The target is RelE, the toxin of a bacterial toxin-antitoxin module. Its site combines a helical stretch near the C-terminus, a hydrophobic patch around a strand and short helix, and a glycine-rich loop.

Target sequence: MKVIIKTTKAYEKSIEKLLSEHGRNEMENQIAVDPLNWPVIRGTGGIRKARFSRESIGKRGGGRVCYLYLTIYETIYFLSAYAKNDKEDLSEQDKKKMRKLVEQILEAIGGE

Starting nanobody: QVKLEESGGGSVQAGGSLRLSCAASGHIYRFSIMGWFRQVPGKEREGVARISRRRGSTWYADSVRDRFTISQDNAKNTVYLQMNSLKLEDTAIYYCTLYQLAYYPGPDGLDVWGQGTQVTVSS

This is the structural model for those sequences.
Amino acid sequence: MKVIIKTTKAYEKSIEKLLSEHGRNEMENQIAVDPLNWPVIRGTGGIRKARFSRESIGKRGGGRVCYLYLTIYETIYFLSAYAKNDKEDLSEQDKKKMRKLVEQILEAIGGE
Amino acid sequence: QVKLEESGGGSVQAGGSLRLSCAASGHIYRFSIMGWFRQVPGKEREGVARISRRRGSTWYADSVRDRFTISQDNAKNTVYLQMNSLKLEDTAIYYCTLYQLAYYPGPDGLDVWGQGTQVTVSS
Repeated sequence: MKVIIKTTKAYEKSIEKLLSEHGRNEMENQIAVDPLNWPVIRGTGGIRKARFSRESIGKRGGGRVCYLYLTIYETIYFLSAYAKNDKEDLSEQDKKKMRKLVEQILEAIGGE
Repeated sequence: QVKLEESGGGSVQAGGSLRLSCAASGHIYRFSIMGWFRQVPGKEREGVARISRRRGSTWYADSVRDRFTISQDNAKNTVYLQMNSLKLEDTAIYYCTLYQLAYYPGPDGLDVWGQGTQVTVSS
């Protein structure tokens, strides 16, 4: 099954600080093979949070990546990433922001 | 809770036309997309066309571009697929689809599939 991968500018800036290009490719491929593996963050409109290791670049703390998988369109949107130590729990405001991003994606999806 | 009812499938000779309809019953949110997938037995489903409810933006697979037209009647919660210049390779089961996002604090994104309608193109 081929999965289309899309990213945001925010994700692109964040992920380059968290993983090498090789480590990023491995993490994105792991998610693409089984995009339903990580649970949906309740209240976000379908955004999932995955964990990844940063030991390959000498960091002890892990990272987190938030993504949306639109099953019907076989498309993954990588939305944001952060180091574990930078953010432990998502606030209700964070979840509202994420839901708004999903709404924007849905508004745009017919035009591509 | 939302149900999709397709109609308009059938048999047609190559070069002919068919018009598929899909009516949705239940609540359709402003952030929603209706569209069509098709499946040839033994192959994976493929997207055919879709239309966003709010903006009316459309997308078409390359294989159907310029031959198929998707449109919507939001008052009836119905989408239509006008299929012109039909080819043998258009033979498939056509499924209506809906993807939508419930309002906060509702459930996550919801996708719905119709039962499918057979389109058969013969020479």

Nobody has measured binding here, so every structure and outcome is a computed prediction. Numbering runs sequentially along each chain, without an antibody scheme. Each mutant is compared with the parent, meaning the best design so far.

## Y103→T and G109→Q

Both swaps are in the nanobody's CDR3, where Y103 grazes target R99 and G109 has no stable contact. The predicted call is enhanced binding, so this becomes the parent. T103 makes no lasting contact, while Q109 brushes target G46 and L68 through L70. The added reach may help, though either swap could be responsible.

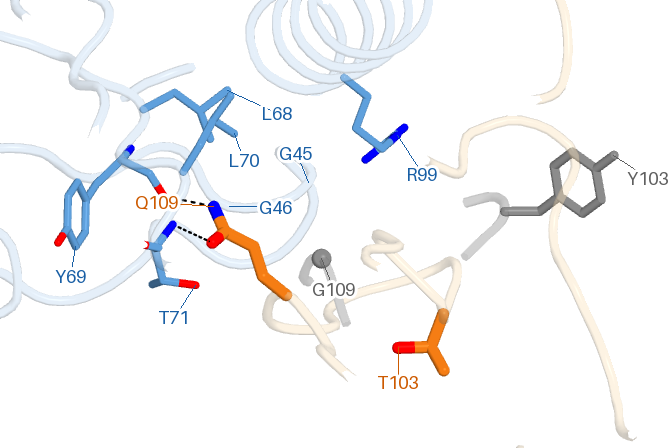
G109→Q and Y103→T near target G46, L68, L70 and R99, with old side chains gray, new ones orange and target residues blue. The close-ups each come from a single predicted structure, whose polar contacts are dashed; the description keeps to bonds found in a majority of the models.

## R55→H and P107→Y

In the binder, CDR2's R55 forms a salt bridge with target E107, and CDR3's P107 has no regular partner. Modelled engagement is greatly reduced, and the parent stays. H55 hydrogen-bonds to E107, while Y107 skims the target's glycine-rich loop and R99. Losing the charge pair or proline's stiffness could explain it.

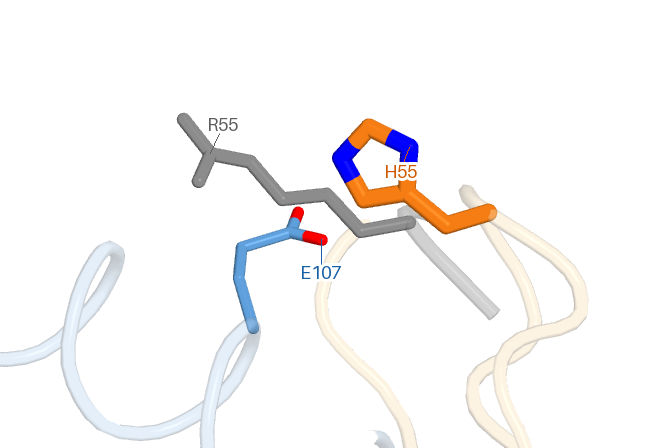
R55→H beside target E107.

## I33→F and L101→E

CDR1's I33 rests on target Y73, L106 and I109, and CDR3's L101 on target G45, V102 and L106. Predicted binding after these swaps is far weaker. The mutant has no reliable docked position. Both original residues cover hydrophobic surface, where a bulky ring may crowd and a carboxylate would be costly to bury.

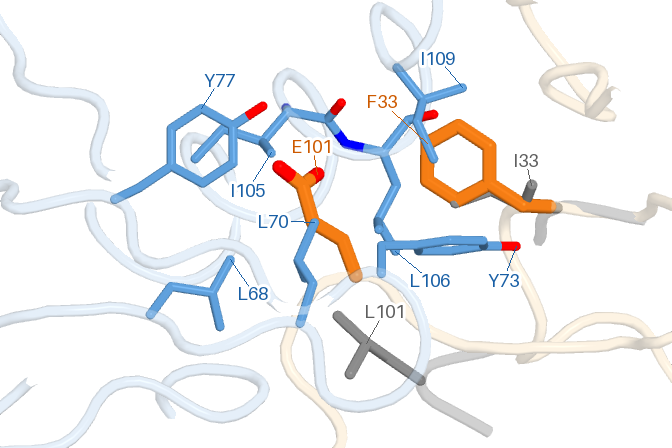
L101→E and I33→F overlaid on the parent's pose, near target L70, Y73, L106 and I109.

## I33→L and R55→I

These swaps replace the binder's I33, on target Y73, L106 and I109, and its R55, paired with target E107. Against the parent, they are predicted to make a much poorer binder. No convincing complex emerges. Leucine branches differently from isoleucine and may fit badly, while I55 cannot form a salt bridge.

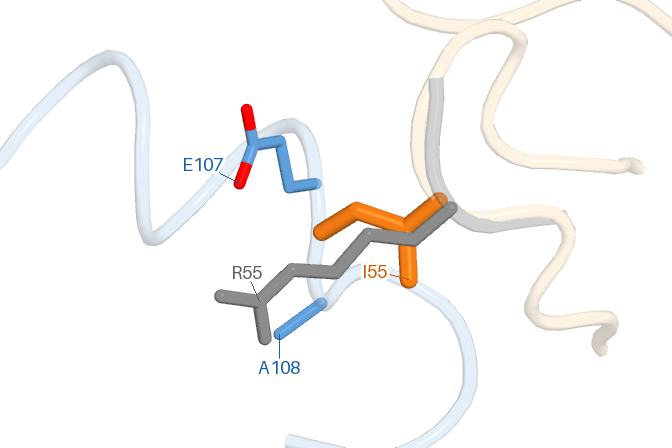
R55→I overlaid on the parent's pose, beside target E107 and A108.

## T97→V and L101→K

In CDR3, T97 lightly touches target I72, and L101 lies against target G45, V102 and L106. The pair strongly disfavors binding in the model. Docking becomes uncertain. I suspect lysine's charge on a nonpolar patch, though valine's effect is not separated out.

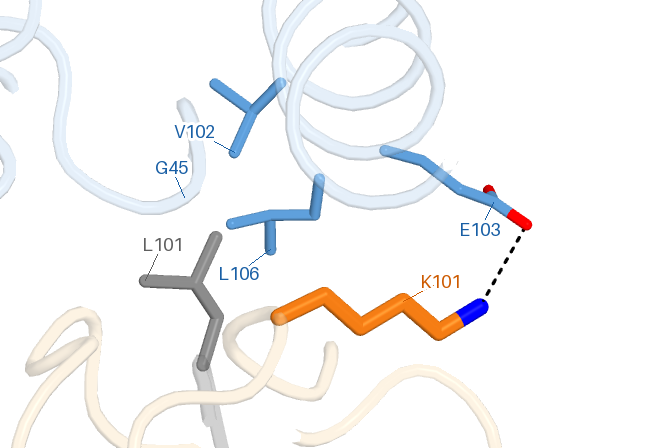
L101→K with target G45, V102, E103 and L106.

## R54→N and T103→D

CDR2's R54 makes a salt bridge to target E107, while CDR3's T103 has no persistent contact. The prediction is enhanced binding, and both swaps carry forward. N54 hydrogen-bonds to E107, and D103 forms a salt bridge with target R99. Plausibly the new charge pair helps, while neighboring R55 makes the arginine at 54 dispensable.

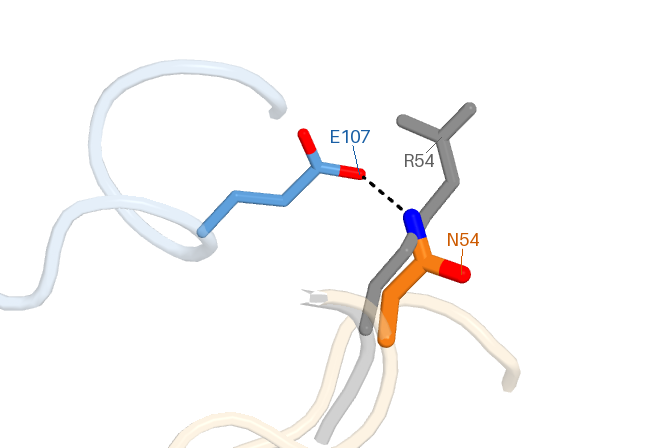
R54→N beside target E107.

## N54→Q and Y99→H

The binder's N54 hydrogen-bonds to target E107, and its Y99, in CDR3, sits against target L70, I72, Y73 and L106. Computed engagement improves, making this the parent. Q54 only grazes E107, and H99 keeps all those partners except L70. A smaller ring may sit more comfortably, but the contacts alone don't explain the gain.

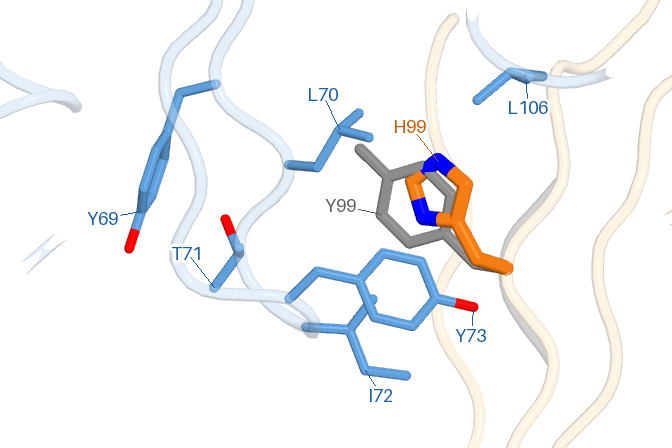
Y99→H among target L70, I72, Y73 and L106.

## D108→F and D111→N

In CDR3, D108 lies against target G45 and G46, and D111 against target I72. Binding is expected to be much weaker, so neither swap is kept. N111 adds a hydrogen bond to target T71, but F108 hardly reaches G45. Binder L101 and A102 lose target R99, and binder Y104 loses target G43, suggesting that CDR3 seats less well.

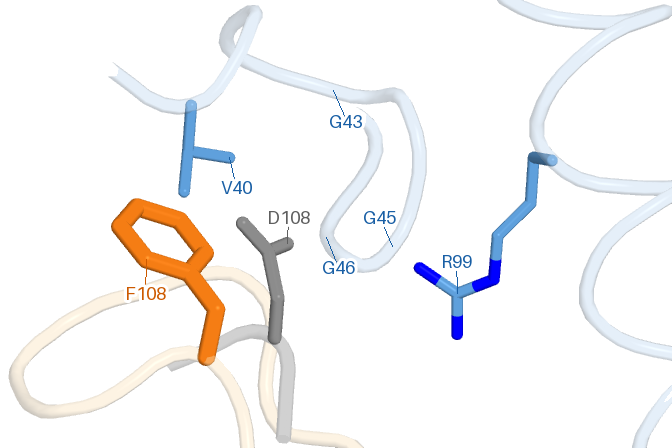
D108→F near target V40, G43, G45, G46 and R99.

## I33→P and H99→N

Binder I33 covers target Y73, L106 and I109, while binder H99 meets I72, Y73 and L106. The model makes this a far poorer binder than the parent. The nanobody shifts, and both new residues lose L106, although N99 hydrogen-bonds to target I72's backbone. Binder S52 also loses its bond to target E107's backbone. The smaller side chains probably underfill the patch.

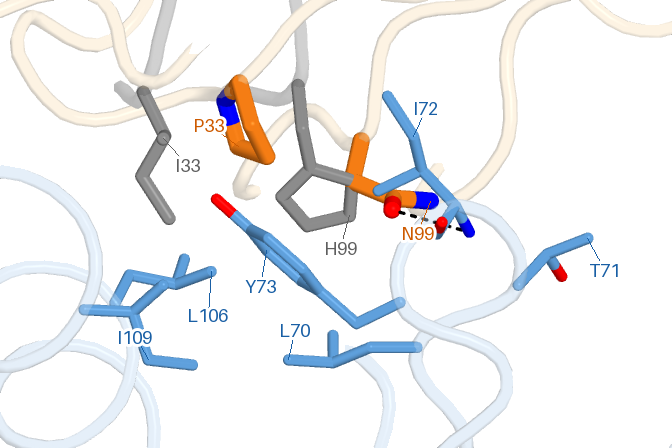
H99→N and I33→P near target I72, Y73, L106 and I109.

## L101→A and Y104→P

In this parent's CDR3, L101 contacts target G45, R99 and L106, and Y104 rests on target G43. These swaps heavily disfavor predicted binding. No dependable pose remains. Alanine likely leaves a gap, while proline removes a ring and constrains the loop.

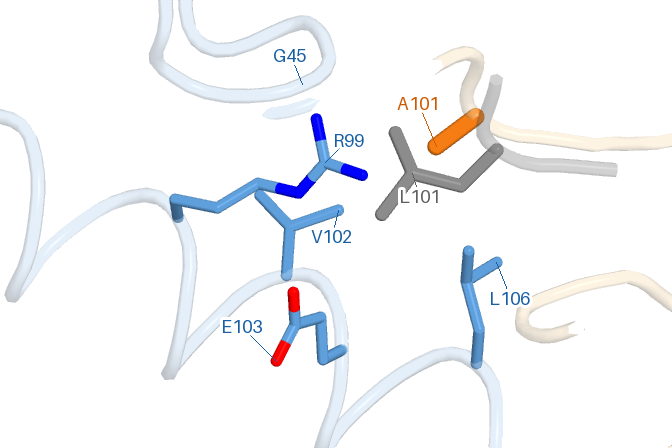
L101→A with target G45, R99, V102 and L106.

## H99→Y and Q100→R

Binder H99 touches target I72, Y73 and L106, and neighboring Q100 has no steady partner. The predicted call is sharply reduced binding. The restored tyrosine misses Y73, R100 finds no partner, and the nanobody moves, costing binder S52 and S57 their bonds to target E107's backbone. A change in CDR3 thus seems able to dislodge CDR2.

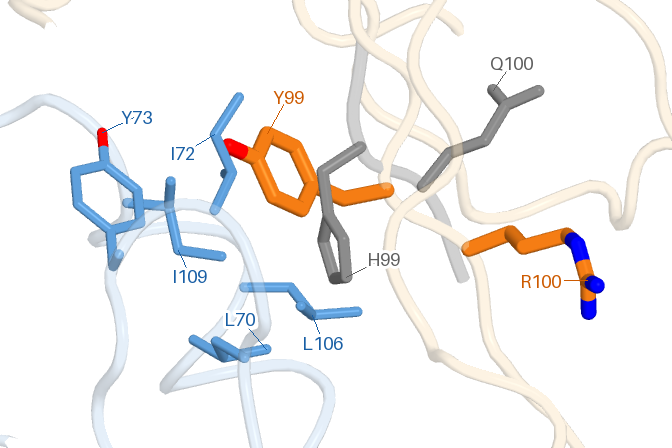
H99→Y and Q100→R near target L70, I72, Y73 and L106.

## L98→Y and L101→W

In CDR3, L98 just reaches target I72, while L101 sits on target G45, R99 and L106. Modelled engagement falls far below the parent's. The complex cannot be placed with confidence. Either large ring could overcrowd the interface or distort the loop.

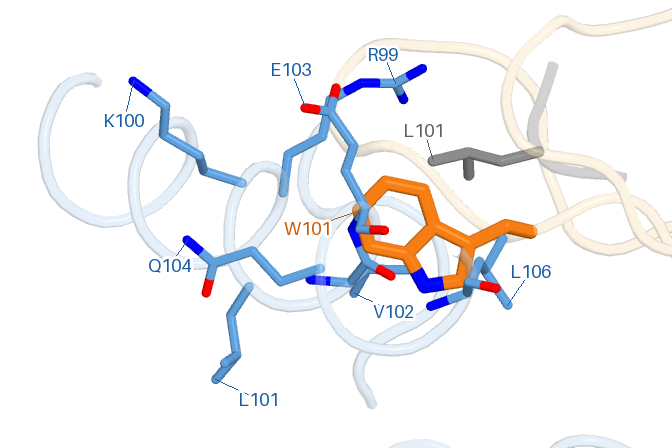
L101→W overlaid on the parent's pose, near target R99, V102, E103 and L106.

## R50→L and L101→I

CDR2's R50 leans on target Y73, and CDR3's L101 on target G45, R99 and L106. Predicted binding is much weaker. Yet L50 adds target I72, I101 adds V102, and binder D108 gains backbone bonds to target G43 and G45. Meanwhile, binder T97, H99 and Y104 lose target I72, Y73 and G43, respectively. CDR3 may be rearranging, but these mixed changes don't clearly explain so large a drop.

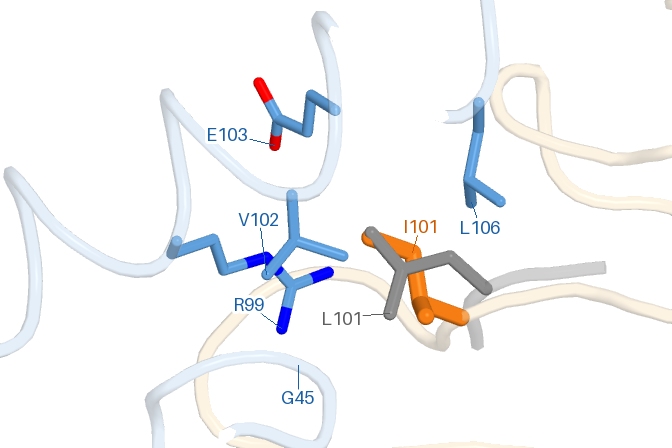
L101→I with target G45, R99, V102 and L106.

## S57→D and D108→P

CDR2's S57 hydrogen-bonds to target E107's backbone and touches G110, while CDR3's D108 meets target G45 and G46. The result is expected to be a much poorer binder. P108 adds target V40 and binder Y104 reaches target R42, but D57 loses the hydrogen bond. Aspartate cannot replace serine as a donor, and E107 may repel it.

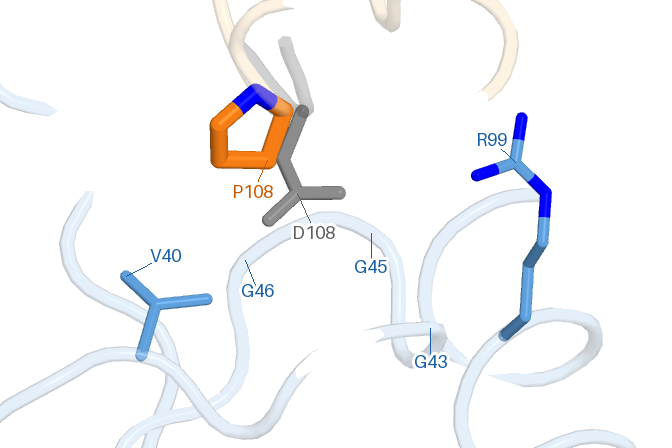
D108→P near target V40, G43, G45 and G46.

## I33→L and S52→R

Binder I33 sits on target Y73, L106 and I109, and CDR2's S52 hydrogen-bonds to target E107's backbone. Together the swaps strongly disfavor computed binding. No trustworthy pose is found. Arginine may be too long for serine's close approach, though I33→L was also present in an earlier mutant that lost its pose.

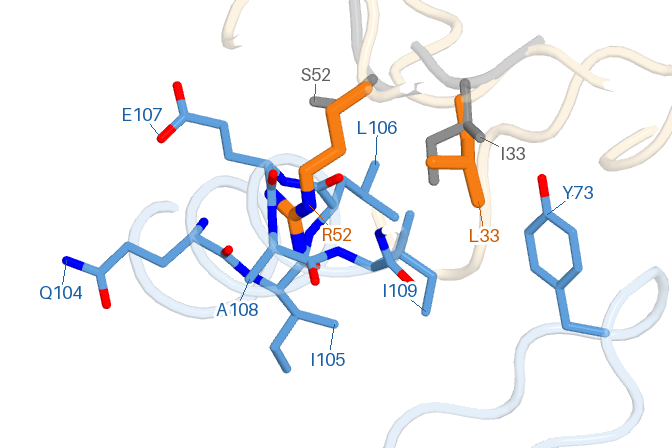
S52→R and I33→L overlaid on the parent's pose, near target Y73, L106, E107 and I109.

## H99→Y and D108→R

Binder H99 contacts target I72, Y73 and L106, and binder D108 contacts target G45 and G46. The prediction is reduced binding, so the parent stands. Y99 adds target L70 and a bond to T71's backbone, and binder D103 regains its salt bridge to target R99. However, R108 has no stable contact, binder Y104 leaves target G43, and binder A102 loses its bond to target R99. A looser hold on the glycine-rich loop may outweigh the gains.

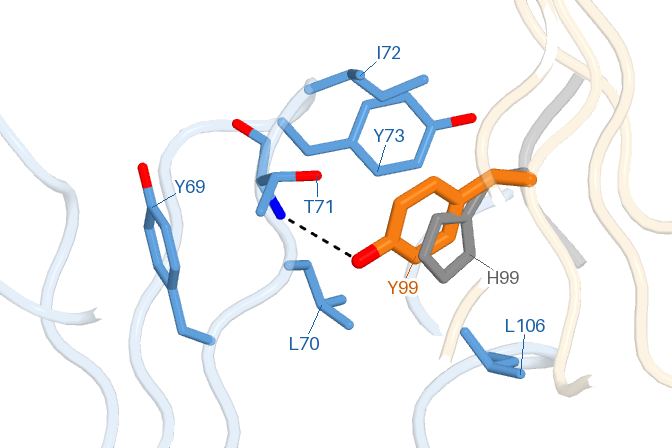
H99→Y among target L70, T71, I72, Y73 and L106.

## What the predictions favor

The best design carries R54→Q, Y99→H, Y103→D and G109→Q. It has a confidently modelled interface and is predicted to bind far better than the starting nanobody.

Final sequence: QVKLEESGGGSVQAGGSLRLSCAASGHIYRFSIMGWFRQVPGKEREGVARISRQRGSTWYADSVRDRFTISQDNAKNTVYLQMNSLKLEDTAIYYCTLHQLADYPGPDQLDVWGQGTQVTVSS

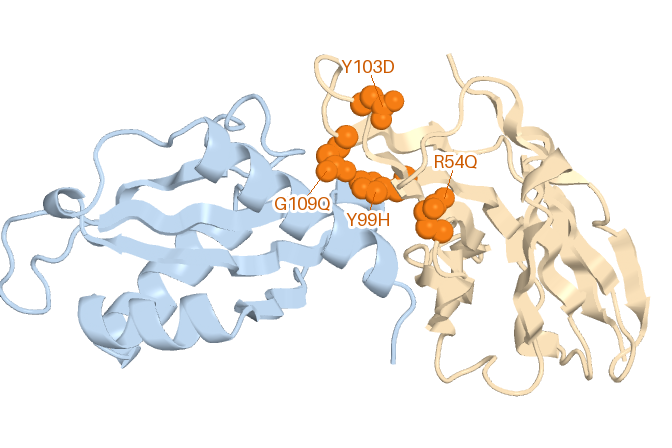
The whole final complex, with the target pale blue, the binder pale orange and side chains that differ from the start as orange spheres.

Every mutant carries paired swaps, so preferences at single positions are inferences. On the target's hydrophobic patch of I72, Y73, L106 and I109, the predictions favor moderate bulk and a close fit: binder I33, H99 and L101, supported by F37, R50 and W113. Every mutant altering binder position 33 or 101 fares far worse, even with a conservative swap.

Around target E107 and G110, they favor small hydrogen-bond donors at binder 52 and 57, arginine at 55 and the backbone pairing of W59. Binder position 54 tolerates a neutral amide.

At the target's glycine-rich loop, they favor binder Y104, D108 and Q109, the last bonding to target G45's backbone. Near target R99, binder A102 supplies a backbone hydrogen bond. Aspartate suits binder 103, although its salt bridge is not a steady feature of the final model.

Avoid charges or big size changes at binder 101, reshaping I33, and replacing the CDR2 serines or D108. Be wary, too, of new contacts that come at the expense of CDR3's existing ones.